Mutational analysis of a nanobody designed against a Catellatospora HEAT repeat protein

The target is a HEAT repeat domain-containing protein from Catellatospora, possibly a single domain of it. The site is largely helical and mixes hydrophobic side chains with charged ones, notably arginines.

Target sequence: MAGYRRVLEARDPTVPADRLAELAVDDVRPVRIYVARHPRTEGATLARLMADEDELVRWNALLNPNTPAHALAELAADEEQKHGVKWSTSLHIIARHPNADPELRTHLLAAGWVCCTDR

Starting nanobody (VHH, 116 residues): EVQLVESGGGLVQAGGSLRLSCAASGSISSVLEIGWYRQAPGKQRVVVASIFINGYISYSNSVKGRFTISRDNAKNTVYLQMNSLKPEDTAVYYCWLDDGRGNDYWGQGTQVTVSS

Numbering is sequential along each chain. All structures and effects described here are model predictions, and none has been tested experimentally. Each step mutates the parent, the best design so far, which changes only when a variant surpasses it.

In the first step, L32F/R101K appears in the model to compromise binding severely. In the parent, CDR1 Leu32 rests on target Pro30, Ile33 and Tyr34, while CDR3 Arg101 forms a salt bridge with target Glu55 and lies against Leu56 and Trp59. The variant cannot be placed reliably. Phenylalanine may be too bulky, or lysine a poor substitute for the flat guanidinium group.

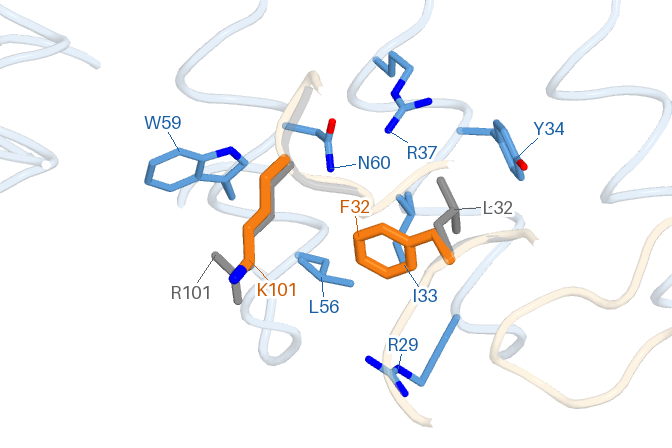
L32F/R101K overlaid on the parent's pose near target Ile33, Tyr34 and Trp59, with old side chains gray, new ones orange and target residues blue. Here and below, any dashes link polar atoms that lie close in one sampled model; the description keeps to bonds found in a majority of the models.

Benchmarked against the parent, L32S/G100K ranks far lower for predicted binding. No convincing complex forms. Serine gives up most of the hydrophobic surface of Leu32, and lysine adds bulk where CDR3 Gly100 hydrogen-bonds through its backbone to target Asn60.

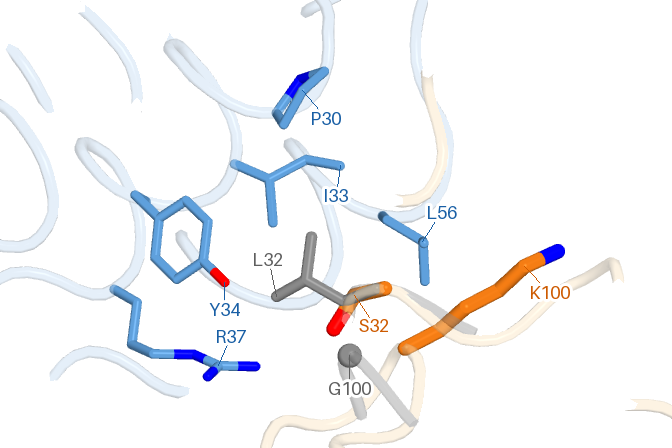
L32S/G100K overlaid on the parent's pose, with target Pro30, Ile33, Tyr34 and Arg37.

Modelled binding after I53V/G102R is much worse than that of the parent. CDR2 Ile53 originally contacts target Pro30, and CDR3 Gly102 only grazes target Arg37. Valine shortens the first side chain and arginine brings positive charge near Arg37, but with no trustworthy pose the cause remains open.

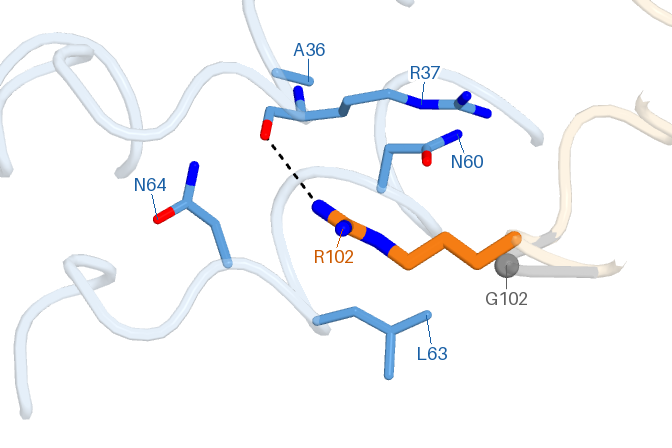
G102R with target Arg37, Asn60 and Leu63.

For Y56D/S58D, the predicted binding outlook is neutral, and the parent is retained. In CDR2, Asp56 keeps the tyrosine's contact with target Tyr4 but loses Gly3, while Asp58 touches target Leu8 as the serine did. This edge of the interface seems not to require an aromatic ring.

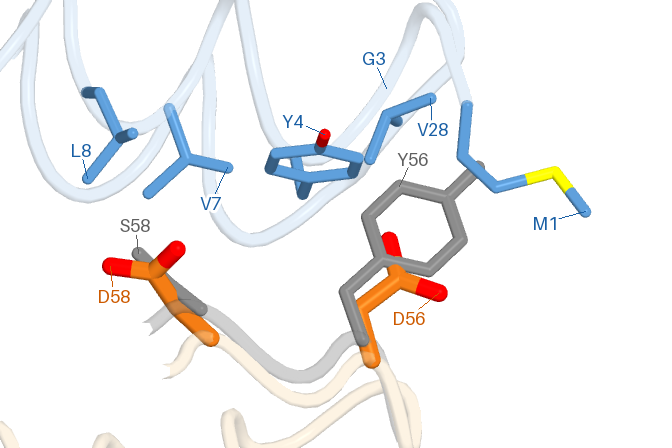
Y56D/S58D with target Gly3, Tyr4 and Leu8.

The F52L/D98L mutant is expected to bind far less avidly than the parent. CDR2 Phe52 normally covers target Val7, Arg11 and Tyr34, and CDR3 Asp98 pairs with target Arg37. Losing either the ring or the charge could explain why the variant finds no dependable pose.

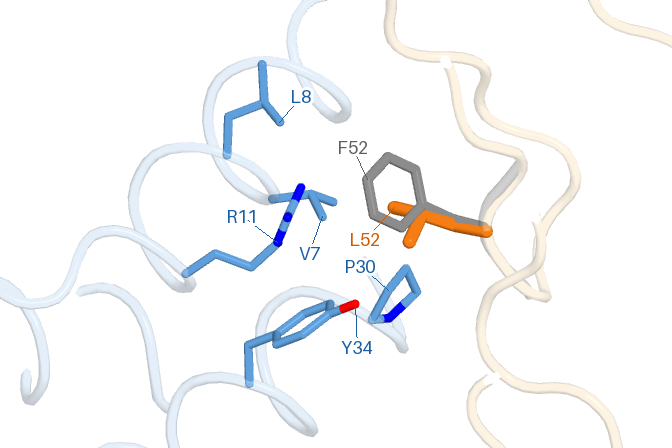
F52L overlaid on the parent's pose, with target Val7, Arg11 and Tyr34.

In the model, Y56K/R101Y appears to compromise binding. Lys56 makes no lasting contact where tyrosine met target Gly3 and Tyr4. Tyr101 preserves the arginine's packing on target Leu56 and Trp59 and its backbone hydrogen bond to Trp59, but reaches Glu55 through a hydrogen bond in place of the salt bridge. A ring can apparently occupy this surface, although the lost charge pairing may be costly.

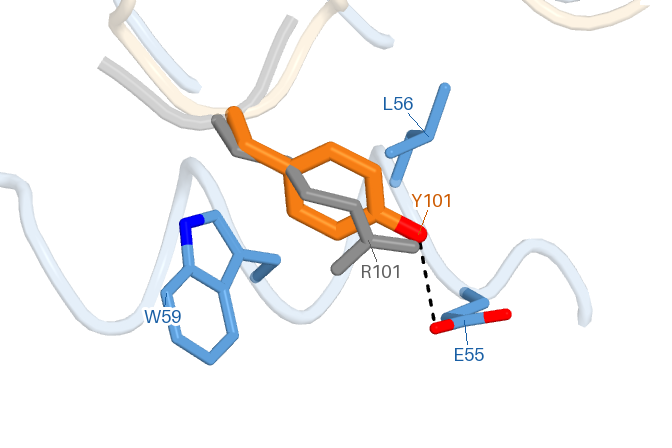
R101Y with target Glu55, Leu56 and Trp59.

Compared with the parent, E33Y/D98I ranks far lower for computed binding. CDR1 Glu33 had formed a salt bridge with target Arg11 and a hydrogen bond with Tyr34. With Asp98 also replaced, two target arginines lose their acidic partners, a plausible reason that no credible pose emerges.

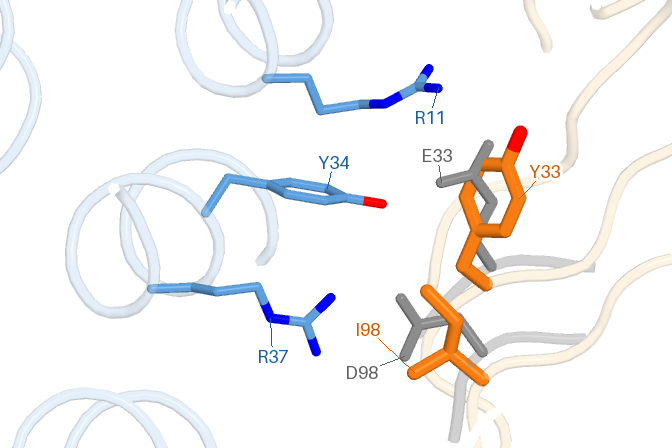
E33Y/D98I overlaid on the parent's pose, with target Arg11, Tyr34 and Arg37.

Predicted binding after I53Y/Y56F falls far below that of the parent, and the placement is uncertain. Position 56 loses only a hydroxyl near target Gly3 and Tyr4, and it has already tolerated aspartate. Suspicion therefore falls on the large ring replacing Ile53 against target Pro30, though this mutation is not isolated.

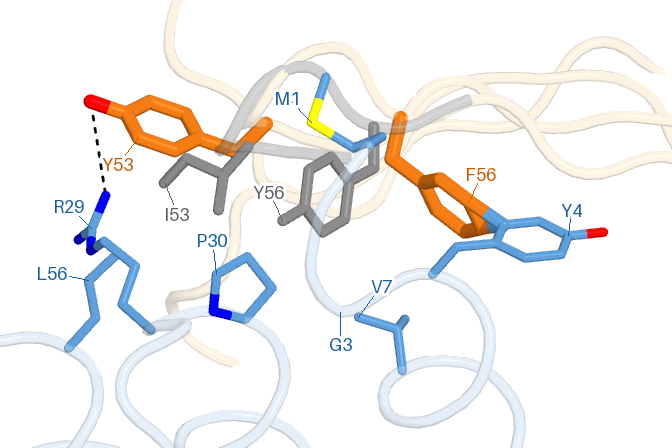
I53Y/Y56F with target Gly3, Tyr4, Arg29 and Pro30.

For I53L/N54E, the computed binding outlook is positive, and both mutations pass into the new parent. Previously, both CDR2 residues contacted only target Pro30. Leu53 now spans Arg29 and Pro30, while Glu54 lies along Arg29 and forms a salt bridge with it. Binder Tyr56 also gains target Met1, Val28 and Pro30. The gain may reflect charge complementarity, better seating of the loop, or both.

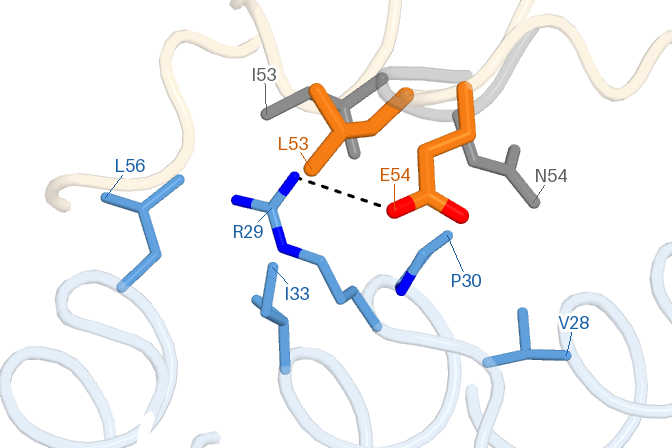
I53L/N54E with target Val28, Arg29 and Pro30.

The F52V/R101N mutant is predicted to bind much less avidly than this new parent. It has no reliable pose. Valine is probably too small to cover target Val7, Leu8, Arg11 and Tyr34 as Phe52 does, and asparagine lacks the length and charge that Arg101 presents to target Glu55.

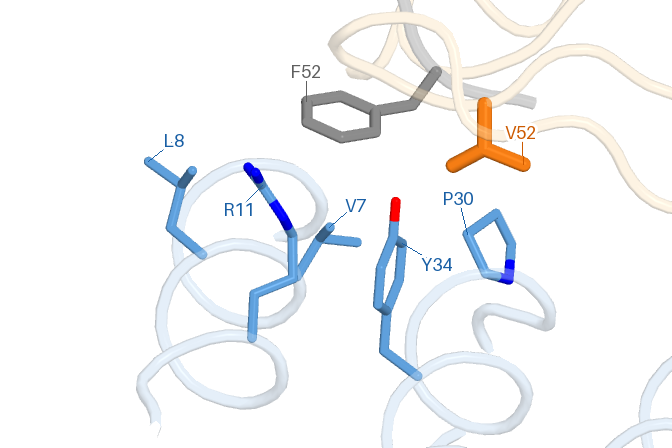
F52V with target Val7, Leu8, Arg11 and Tyr34.

According to the model, D98K/R101A sharply compromises binding. Lysine puts a like charge where Asp98 paired with target Arg37, and alanine removes the side chain that engaged target Glu55, Leu56 and Trp59. Both CDR3 salt bridges are forfeited, consistent with the absence of a well-defined complex.

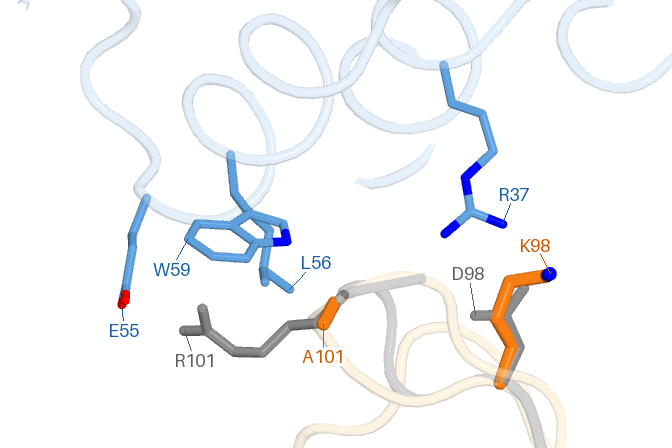
D98K/R101A overlaid on the parent's pose, with target Arg37, Glu55, Leu56 and Trp59.

Set against the parent, L53I/G100F ranks far lower for predicted binding and cannot be positioned with confidence. Isoleucine replaces the leucine lying on target Arg29 and Pro30, but it was compatible with the starting pose. The likelier culprit is phenylalanine, which may crowd the loop where the Gly100 backbone meets target Asn60.

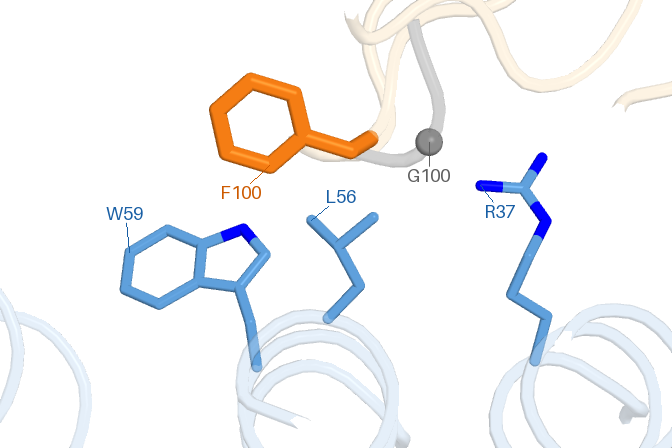
G100F with target Arg37, Leu56 and Trp59.

Computed binding after D98R/G100A is far weaker than that of the parent. Again no pose is convincing. Arginine at 98 would be expected to repel target Arg37, the former salt-bridge partner, so it is unclear whether a mere methyl group at 100 disturbs the backbone bond to target Asn60.

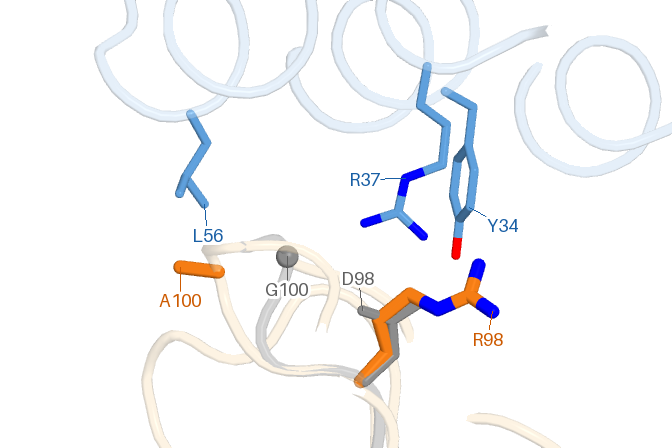
D98R/G100A overlaid on the parent's pose, with target Tyr34, Arg37 and Leu56.

For S58V/R101E, the predicted binding outlook is strongly negative. Valine is a modest change to the serine beside target Leu8, whereas glutamate reverses the charge facing target Glu55. Repulsion there is the more plausible reason that the complex is left unresolved.

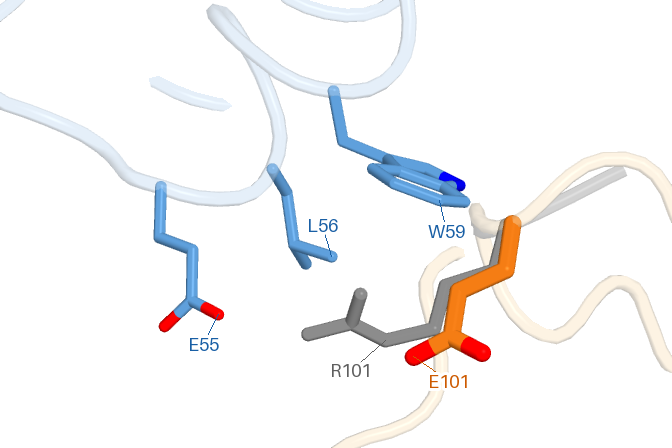
R101E with target Glu55, Leu56 and Trp59.

The Y56I/G102R mutant is expected to bind more avidly than the parent, and it becomes the new parent. Ile56 retains target Met1 and Tyr4 but gives up Gly3, Val28 and Pro30. Where glycine merely brushed target Arg37, Arg102 lies against Arg37 and Leu63 and hydrogen-bonds to Asn60, including its backbone. These contacts may outweigh the proximity of two positive charges. Elsewhere, binder Phe52 and Ser58 leave target Leu8, and Glu54 exchanges its salt bridge for a hydrogen bond to the Arg29 backbone and contact with Pro30. Since G102R fared badly alongside I53V in an earlier parent, its effect evidently must be read in context.

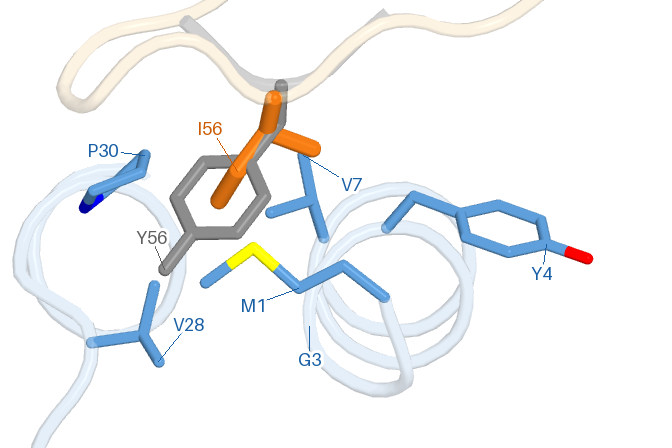
Y56I with target Met1, Tyr4, Val28 and Pro30.

In the model, D98Q/R102H appears to compromise binding heavily, leaving no reliable pose. Glutamine is polar but cannot form the salt bridge with target Arg37, and histidine may be too short to reproduce the contacts of Arg102 with target Asn60 and Leu63.

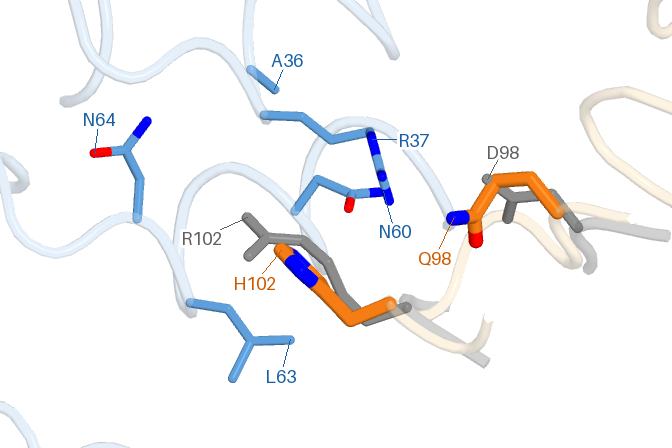
D98Q/R102H with target Arg37, Asn60 and Leu63.

Relative to the parent, L53F/I57W ranks far lower for predicted binding. Phe53 contacts target Arg29 where leucine sat on Pro30, and binder Glu54 loses both Pro30 and its hydrogen bond to the Arg29 backbone. In CDR2, Trp57 only skims target Tyr4, as isoleucine did. The pattern suggests that a ring at 53 displaces the loop, echoing the tyrosine tried there.

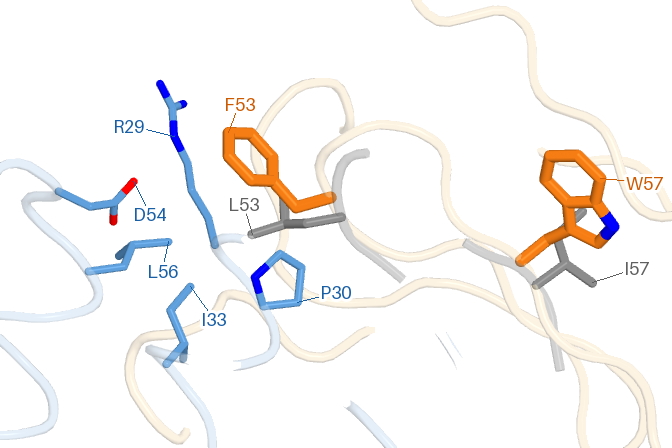
L53F/I57W with target Arg29, Pro30 and Ile33.

Modelled binding after E54D/G100D is much poorer than that of the parent, with no dependable placement. Aspartate at 54 may not reach the target Arg29 backbone, although the similarly short asparagine was accommodated at the start. Aspartate at 100, like every other replacement for this glycine, adds a side chain where the backbone approaches target Asn60.

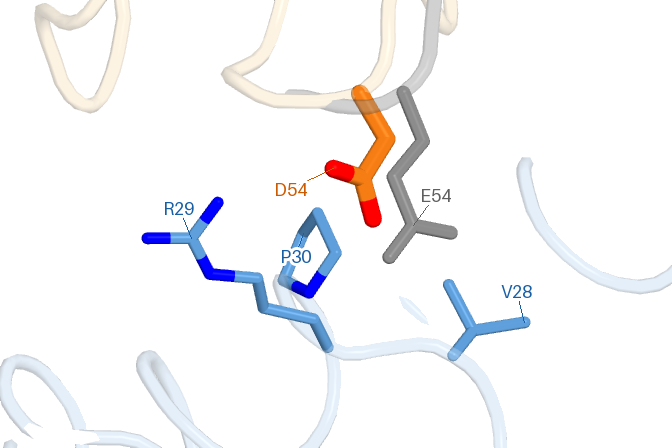
E54D with target Val28, Arg29 and Pro30.

The best design overall is therefore I53L/N54E/Y56I/G102R. Its predicted binding is far better than that of the starting nanobody, and its interface is modelled with moderate confidence.

Final sequence: EVQLVESGGGLVQAGGSLRLSCAASGSISSVLEIGWYRQAPGKQRVVVASIFLEGIISYSNSVKGRFTISRDNAKNTVYLQMNSLKPEDTAVYYCWLDDGRRNDYWGQGTQVTVSS

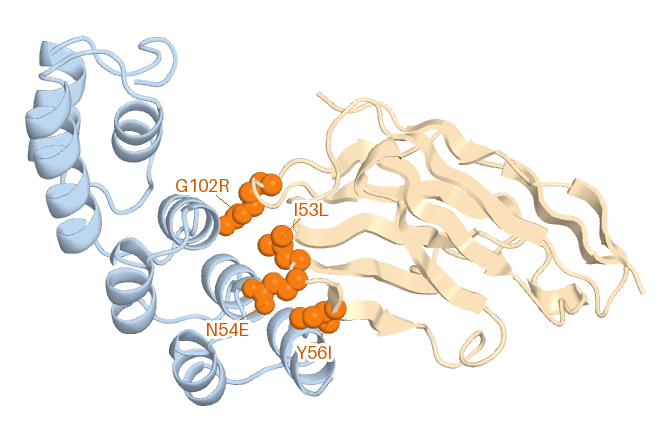
The final complex, with the target pale blue, the binder pale orange and side chains that differ from the start shown as orange spheres.

Because mutations were always paired, preferences at single positions remain inferences. The predictions favor a hydrophobic center, with binder Leu32, Phe52 and Leu53 covering target Val7, Pro30, Ile33 and Tyr34. Around it they favor complementary charges: Glu33 for target Arg11, Asp98 for Arg37, and Arg101 for Glu55 and the adjoining Leu56 and Trp59. They also favor glycine at 100 beside target Asn60 and, in this background, glutamate at 54 along Arg29 and arginine at 102 reaching Asn60 and Leu63. Position 56 is more permissive, with isoleucine serving against target Met1 and Tyr4. The changes best avoided are aromatic rings at 53, smaller side chains at 52, any side chain at 100, and removal or reversal of the charges at 33, 98 and 101.